# A nanobody against a BetI-type repressor domain

Our target was the BetI-type transcriptional repressor C-terminal domain-containing protein from Rhodococcus hoagii: MRHYFPNSEDMLAEALSLARAQQRRRIDSMVVSATPQQHVKQLWREALPLTEESRLEAQVWLAVQVAIKTTRVAEVLDSIDAELDHLCEWTATVLAPASAPAVTGAEIRAFTDGLTMNAVLRPRTFSFDQVAILFDSYLARLQ

The starting binder was this nanobody: QVQLQESGGGLVQPGGSLRLSCAASGTLSYILKMGWYRQAPGKERELVASIWFNGSATYAESVEGRFTISRDNVKNTLYLQMNSLKPEDTAMYYCRDLFGNSWGQGTQVTVSS

Computed backbone of the complex, before any changes:
Amino acid sequence: MRHYFPNSEDMLAEALSLARAQQRRRIDSMVVSATPQQHVKQLWREALPLTEESRLEAQVWLAVQVAIKTTRVAEVLDSIDAELDHLCEWTATVLAPASAPAVTGAEIRAFTDGLTMNAVLRPRTFSFDQVAILFDSYLARLQ
Amino acid sequence: QVQLQESGGGLVQPGGSLRLSCAASGTLSYILKMGWYRQAPGKERELVASIWFNGSATYAESVEGRFTISRDNVKNTLYLQMNSLKPEDTAMYYCRDLFGNSWGQGTQVTVSS
């Protein structure tokens, strides 16, 4: 494998880009016919590690977080962070109207990053079902 | 709630061009995905083009290469540039906030045969 990637930057950036593309394809194929609240759940089910496929994507994302970040890897991460931050802000807007003293996108980001980290590092405790239950319970408390 | 208002439709000859606009209330930075749909007489409403908040766009096969979707977050406006128009492009065109499930009222595009 290393003989085809002269440095670890190319390999990490490529893996992260492929994981992102895979996730994007699943989201693009979603049927859009539900309420905004239902769409929150649909989108997060593709972003959270709730299947073998999405857990592998999360594993790549987490591995990159602990690596020494080169310029190329950092640029890909910045793009992913912008997308996640927008998803979190949109989630807050849909679930907690602007006039309420509601959760922020940053708080949603902290919670979902923690769920993702635990699902990757502790899969026996944070099974797919447990991650889904915890996320649904969290969203219910925000409404 | 996001409110959407289309404009820019009209009558045009085959081979001509039109630019549709969709004004959105609020900021587009909180709208994850926007799209243009169209409905020809007697047909179902179909997706023509969609665009993510980061500019990534997808097109129906029938319009690829001829239509360009874009968004301007400063003006809070979604655009559809339609070139090389054909009679089969005749339809009512709607702007949609896909995940907010909001529709505009539509703007008519008529390409004379």

The site spanned a target helix bearing Arg24 and Asp28, the loop through Val32 and Ala34, and helical stretches carrying His39, Leu43, Glu83, His86 and Trp90. Residue numbers simply count along each chain, without an antibody numbering scheme. Nothing here was measured at the bench; every structure and binding effect was a computational prediction.

## CDR1 and the His86 helix

We began with the binder's Tyr30 to Met, and predicted affinity rose. Both side chains packed against the target's Glu89, so the contacts did not explain the gain, although flexible methionine may have fitted the helix more easily. This variant became the parent sequence.

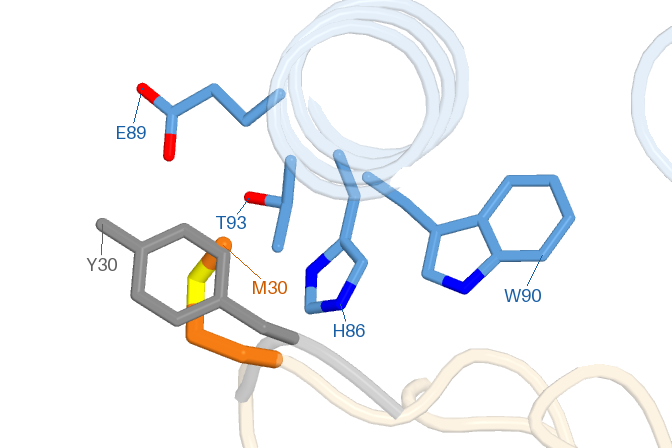
Tyr30 to Met near the target's His86, Glu89 and Trp90, with the old side chain gray, the new one orange and target residues blue. Dashes in these pictures mark polar contacts in a single prediction; the discussion ignores those that don't recur across predictions.

Next came Leu28 to Ile, which left predicted affinity about level. Neither isomer held a lasting contact with the target. Nearby, the binder's Met30 gained packing on the target's His86 while binder Ser29 lost its backbone hydrogen bond there. The parent sequence stayed as it was.

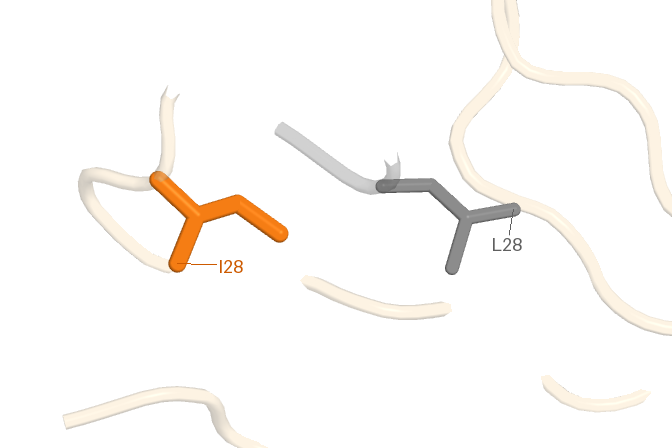
Leu28 to Ile, with the old binder overlaid on the new pose and no target residue near enough to draw.

With Leu32 to Tyr, predicted affinity fell sharply. Leucine had nestled against the target's His86, Leu87 and Trp90; tyrosine kept His86 and reached Leu43, but gave up the other two. A long ring with a polar tip apparently suited this patch poorly, and leucine stayed.

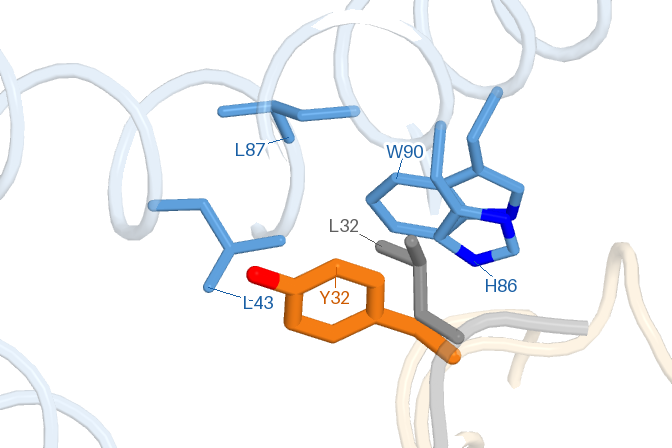
Leu32 to Tyr among the target's Leu43, His86, Leu87 and Trp90.

## CDR3 and the loop around Ala34

Asn101 to Tyr gave much lower predicted affinity. Asparagine had only grazed the target's Ala34, and the variant could not be placed reliably. Perhaps the ring was too bulky beside this loop.

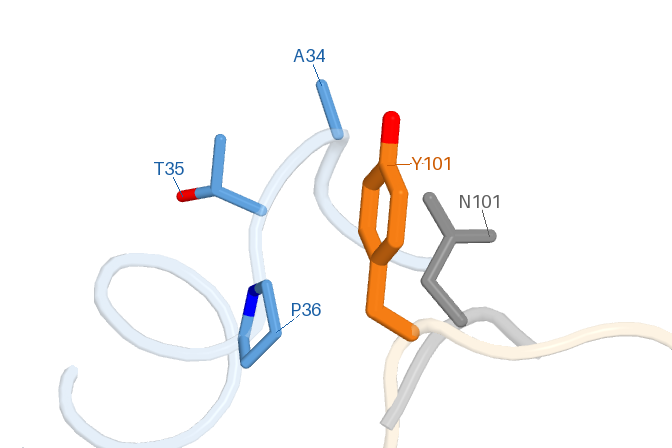
Asn101 to Tyr beside the target's Ala34, Thr35 and Pro36.

One position back, we tried Gly100 to Asn, and predicted affinity fell steeply. Glycine had just brushed the target's Pro36, and the replacement left the binding mode uncertain. Glycine permits tight spaces and unusual backbone angles, either of which CDR3 may have needed.

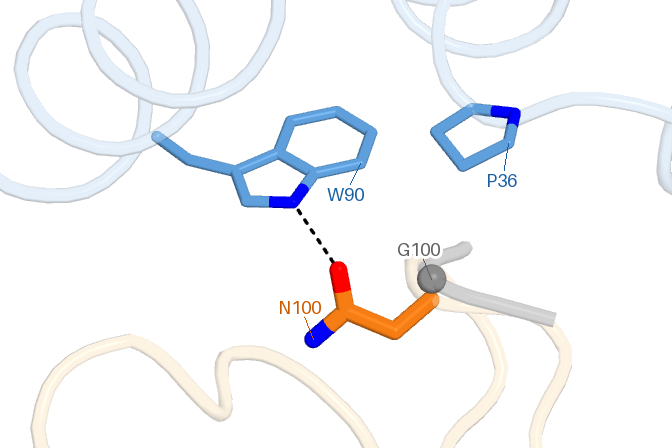
Gly100 to Asn near the target's Pro36 and Trp90.

The next step combined Ile31 to Tyr, Leu98 to Trp and Phe99 to Tyr. Predicted affinity was far lower. On the target, Ile31 had skimmed His86, Leu98 had rested on Val32, and Phe99 had packed against His39, Leu43 and Trp90, with a backbone hydrogen bond to His39. No dependable pose emerged; crowding was plausible, but no single replacement could be blamed.

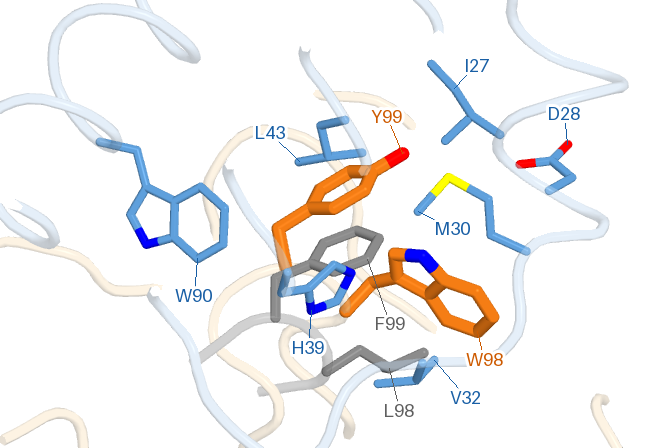
Leu98 to Trp and Phe99 to Tyr near the target's Val32, His39, Leu43 and Trp90.

## The CDR2 aromatics and the neighbouring loops

Leu32 to Phe, Phe53 to Ala and Phe99 to Met together lowered predicted affinity greatly. All three original side chains had packed on the target, Phe53 against Glu83 and His86. Enlarging one and removing two rings may have spoiled the fit, though the uncertain model could not show how.

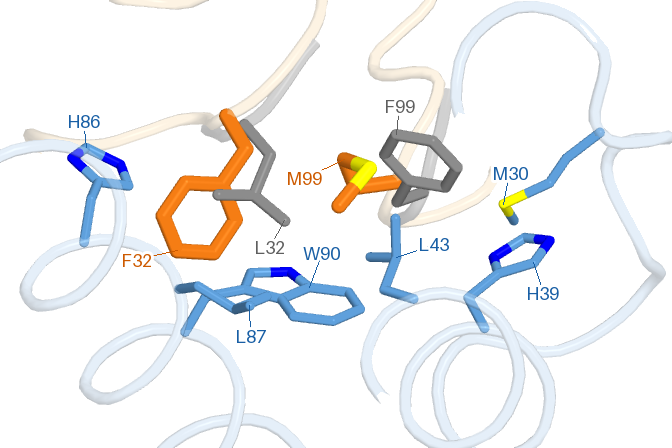
Leu32 to Phe and Phe99 to Met, overlaid on the earlier pose near the target's Leu43, His86 and Trp90.

For Phe53 to Leu alone, predicted affinity was much lower. The complex lost any well-defined arrangement, even though leucine is also hydrophobic. That suggested the broad, flat ring itself mattered against the target's Glu83 and His86.

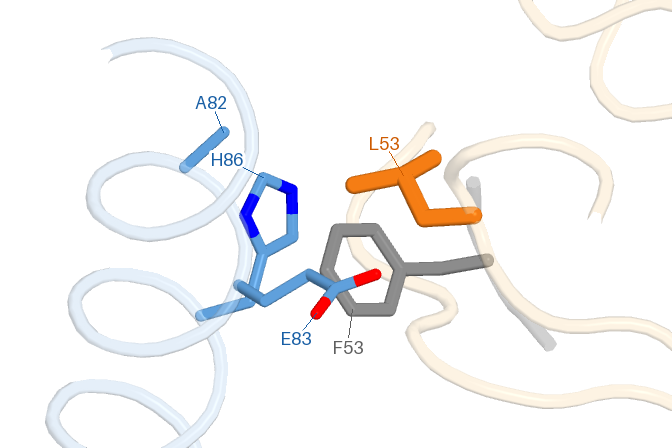
Phe53 to Leu beside the target's Ala82, Glu83 and His86.

We then had Ser29 to Ile, Ser56 to Glu and Asn101 to Thr, with a large fall in predicted affinity. The binder's Ser29 had made a backbone hydrogen bond to the target's His86, while Ser56 and Asn101 had lightly touched the target's Arg24 and Ala34. Glutamate might have paired with that arginine, but no trustworthy pose appeared, and the cause remained open.

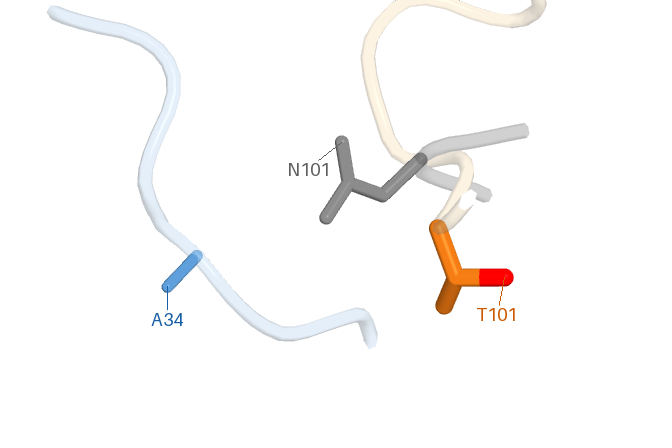
Asn101 to Thr, overlaid on the earlier pose beside the target's Ala34.

Leu32 to Lys sent predicted affinity far down. This put a charge where leucine had met the target's His86, Leu87 and Trp90, and the binder found no convincing placement. Together with the tyrosine result, it suggested that this pose favored a compact, nonpolar side chain here.

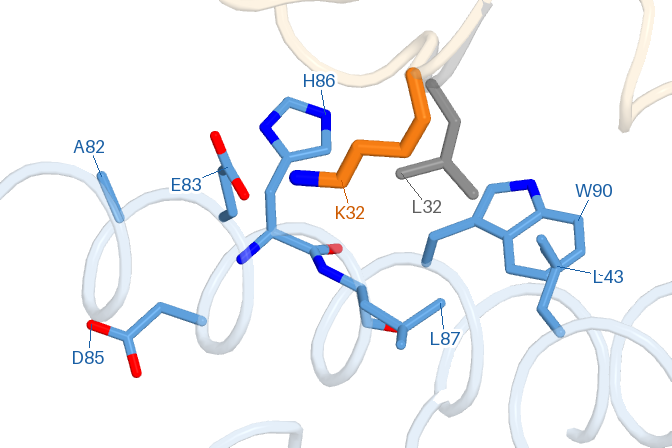
Leu32 to Lys, overlaid on the earlier pose near the target's His86, Leu87 and Trp90.

Under Trp52 to Gln, Phe99 to Thr and Gly100 to Met, predicted affinity fell heavily. Trp52 had covered the target's Arg24 and Ile27 and hydrogen-bonded to its Asp28. Losing two aromatic surfaces and the glycine offered several possible causes, which the unresolved pose could not separate.

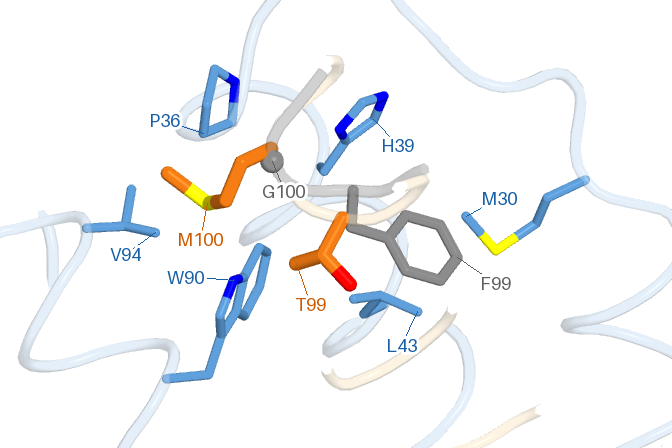
Phe99 to Thr and Gly100 to Met, overlaid on the earlier pose near the target's Pro36, His39 and Trp90.

Ile31 to Lys, Leu98 to Ile and Phe99 to Ile yielded far lower predicted affinity. There was no credible pose to inspect. The new charge near the target's His86 or the missing ring against its Trp90 could have contributed. Our parent sequence still carried only Tyr30 to Met.

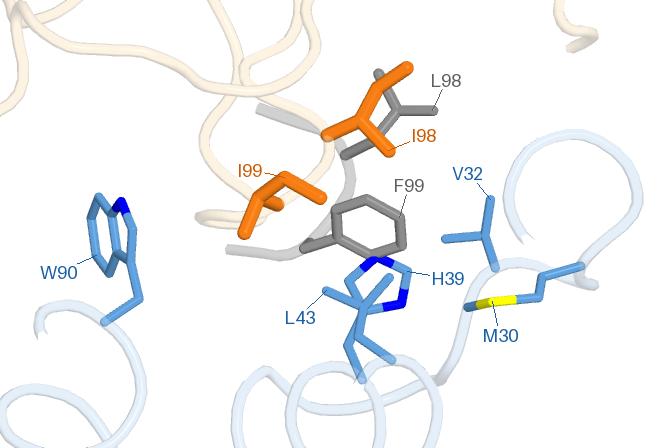
Leu98 to Ile and Phe99 to Ile near the target's Val32, His39, Leu43 and Trp90.

## Between Asp28 and Trp90

The following step joined Ile31 to Asn, Thr58 to Asn and Leu98 to Ile, and predicted affinity was higher. Asn31 now packed on the target's Trp90, Asn58 turned a faint touch on its Asp28 into a hydrogen bond, and Ile98 kept the contact with its Val32. Elsewhere, the binder's Leu32 traded the target's Trp90 for Glu83, and binder Asn54 lost its hydrogen bond to Glu83. The new bond to Asp28 may have helped, but no replacement was tested alone. All three entered the parent sequence.

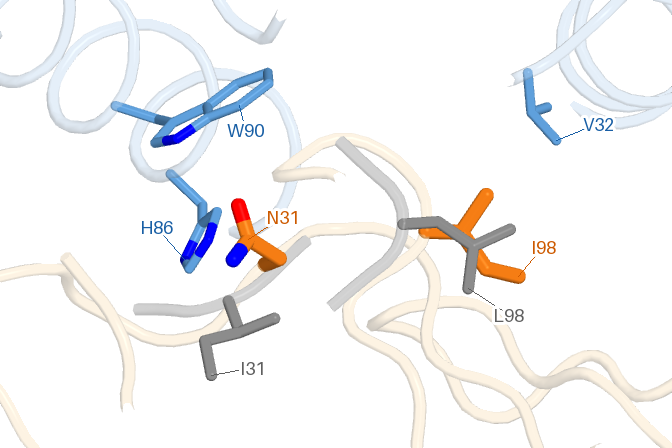
Ile31 to Asn and Leu98 to Ile near the target's Val32, His86 and Trp90.

With Lys33 to Asn, predicted affinity rose sharply. Lysine had formed a salt bridge with the target's Asp28, whereas asparagine merely grazed its His86. The pose shifted: the binder's Met30 now packed on the target's His86, Glu89 and Trp90, and binder Leu32 left Glu83 and His86. Asp28 was now held by the binder's Ser50, Trp52 and framework. We could infer that the long lysine had favored a poorer overall fit, despite its salt bridge. Asn33 was carried forward.

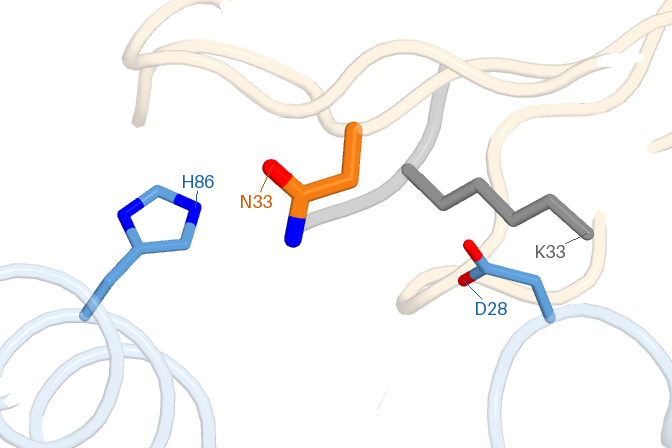
Lys33 to Asn with the target's Asp28 and His86.

Ser50 to Asn, Phe53 to Leu and Ser56 to Val brought a steep fall in predicted affinity. In the shifted pose, the serines had hydrogen-bonded to the target's Asp28 and Glu83 respectively, and Phe53 had covered its Ala82, Glu83 and His86. The variant had no reliable pose. Leu53 was a suspect from its earlier solo test, but valine also removed a hydrogen-bonding hydroxyl.

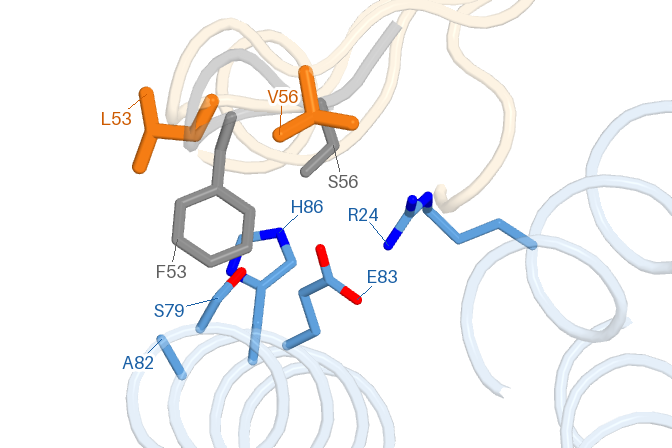
Phe53 to Leu and Ser56 to Val, overlaid on the earlier pose near the target's Arg24, Glu83 and His86.

For Phe99 to Ile by itself, predicted affinity was lower. Isoleucine still packed on the target's Leu43, His86 and Trp90 but no longer reached Leu87, and the binder's Met30 lost its packing too. New contacts, including a backbone hydrogen bond to the target's His39, did not compensate. The larger ring probably filled this hydrophobic patch better, and it stayed.

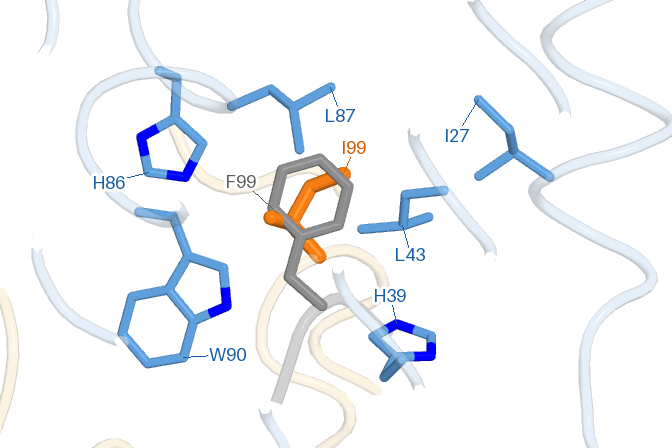
Phe99 to Ile among the target's His39, Leu43, Leu87 and Trp90.

The binder's Met30 to Gly left predicted affinity essentially unchanged. Packing on the target's His86, Glu89 and Trp90 disappeared, so those contacts apparently contributed little, and were unlikely to explain the two previous single-replacement results. The parent sequence kept methionine.

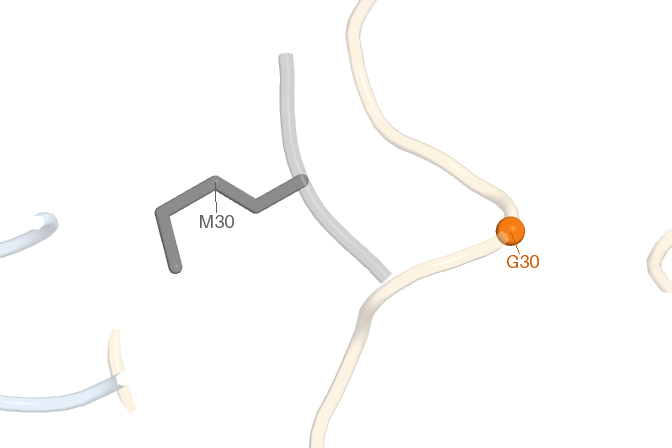
Met30 to Gly, with the old binder overlaid on the new pose and no target residue near enough to draw.

After Asn31 to Asp, Ser50 to Val and Gly100 to Leu, predicted affinity was far lower. Asn31 had made a backbone hydrogen bond to the target's His86, Ser50 had bonded to its Asp28, and Gly100 had sat lightly against its Trp90. Added charge on an acidic face, a lost hydroxyl or extra bulk could each have left the pose undetermined.

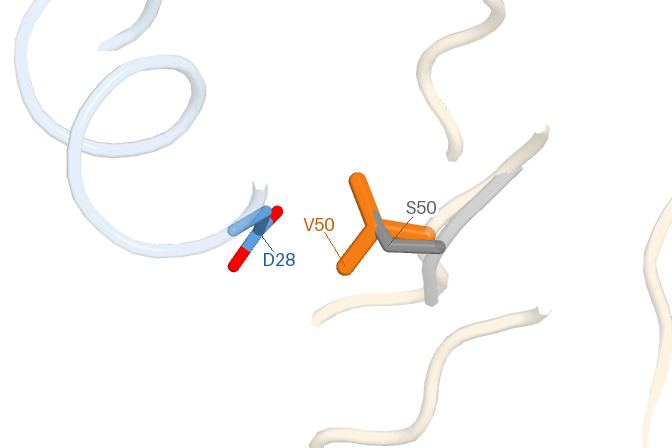
Ser50 to Val, overlaid on the earlier pose beside the target's Asp28.

## The interface as a whole

The best design combined Tyr30 to Met, Ile31 to Asn, Lys33 to Asn, Thr58 to Asn and Leu98 to Ile. Its predicted affinity was far higher than at the start, and its interface was modelled with confidence.

Its sequence was: QVQLQESGGGLVQPGGSLRLSCAASGTLSMNLNMGWYRQAPGKERELVASIWFNGSANYAESVEGRFTISRDNVKNTLYLQMNSLKPEDTAMYYCRDIFGNSWGQGTQVTVSS

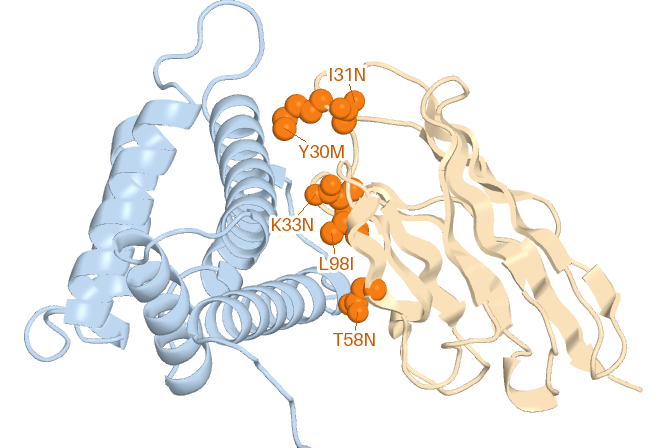
The final complex, with the target pale blue, the binder pale orange and side chains that differ from the start as orange spheres.

So what did this target want? The predictions favored aromatic rings at binder positions 99 and 53: Phe99 against the target's Leu43, His86, Leu87 and Trp90, and Phe53 against its Ala82, Glu83 and His86. The binder's Trp52 also spanned the target's Arg24, Ile27, Asp28 and Glu83, though it was never replaced alone.

In the favored model, neutral hydrogen-bonding side chains met the target's acids, with binder Ser50 and Trp52 at Asp28, and Asn54 and Ser56 at Glu83. The binder's Arg96 and Asn101 bonded to the backbone of the target's loop, while framework Tyr37, Arg45 and Trp103 packed on its Val31.

The predictions preferred asparagine to lysine at binder position 33, and tolerated even glycine at 30. They argued against aliphatic replacements for either phenylalanine and, at least in the earlier pose, against tyrosine or lysine at 32, asparagine at 100 and tyrosine at 101.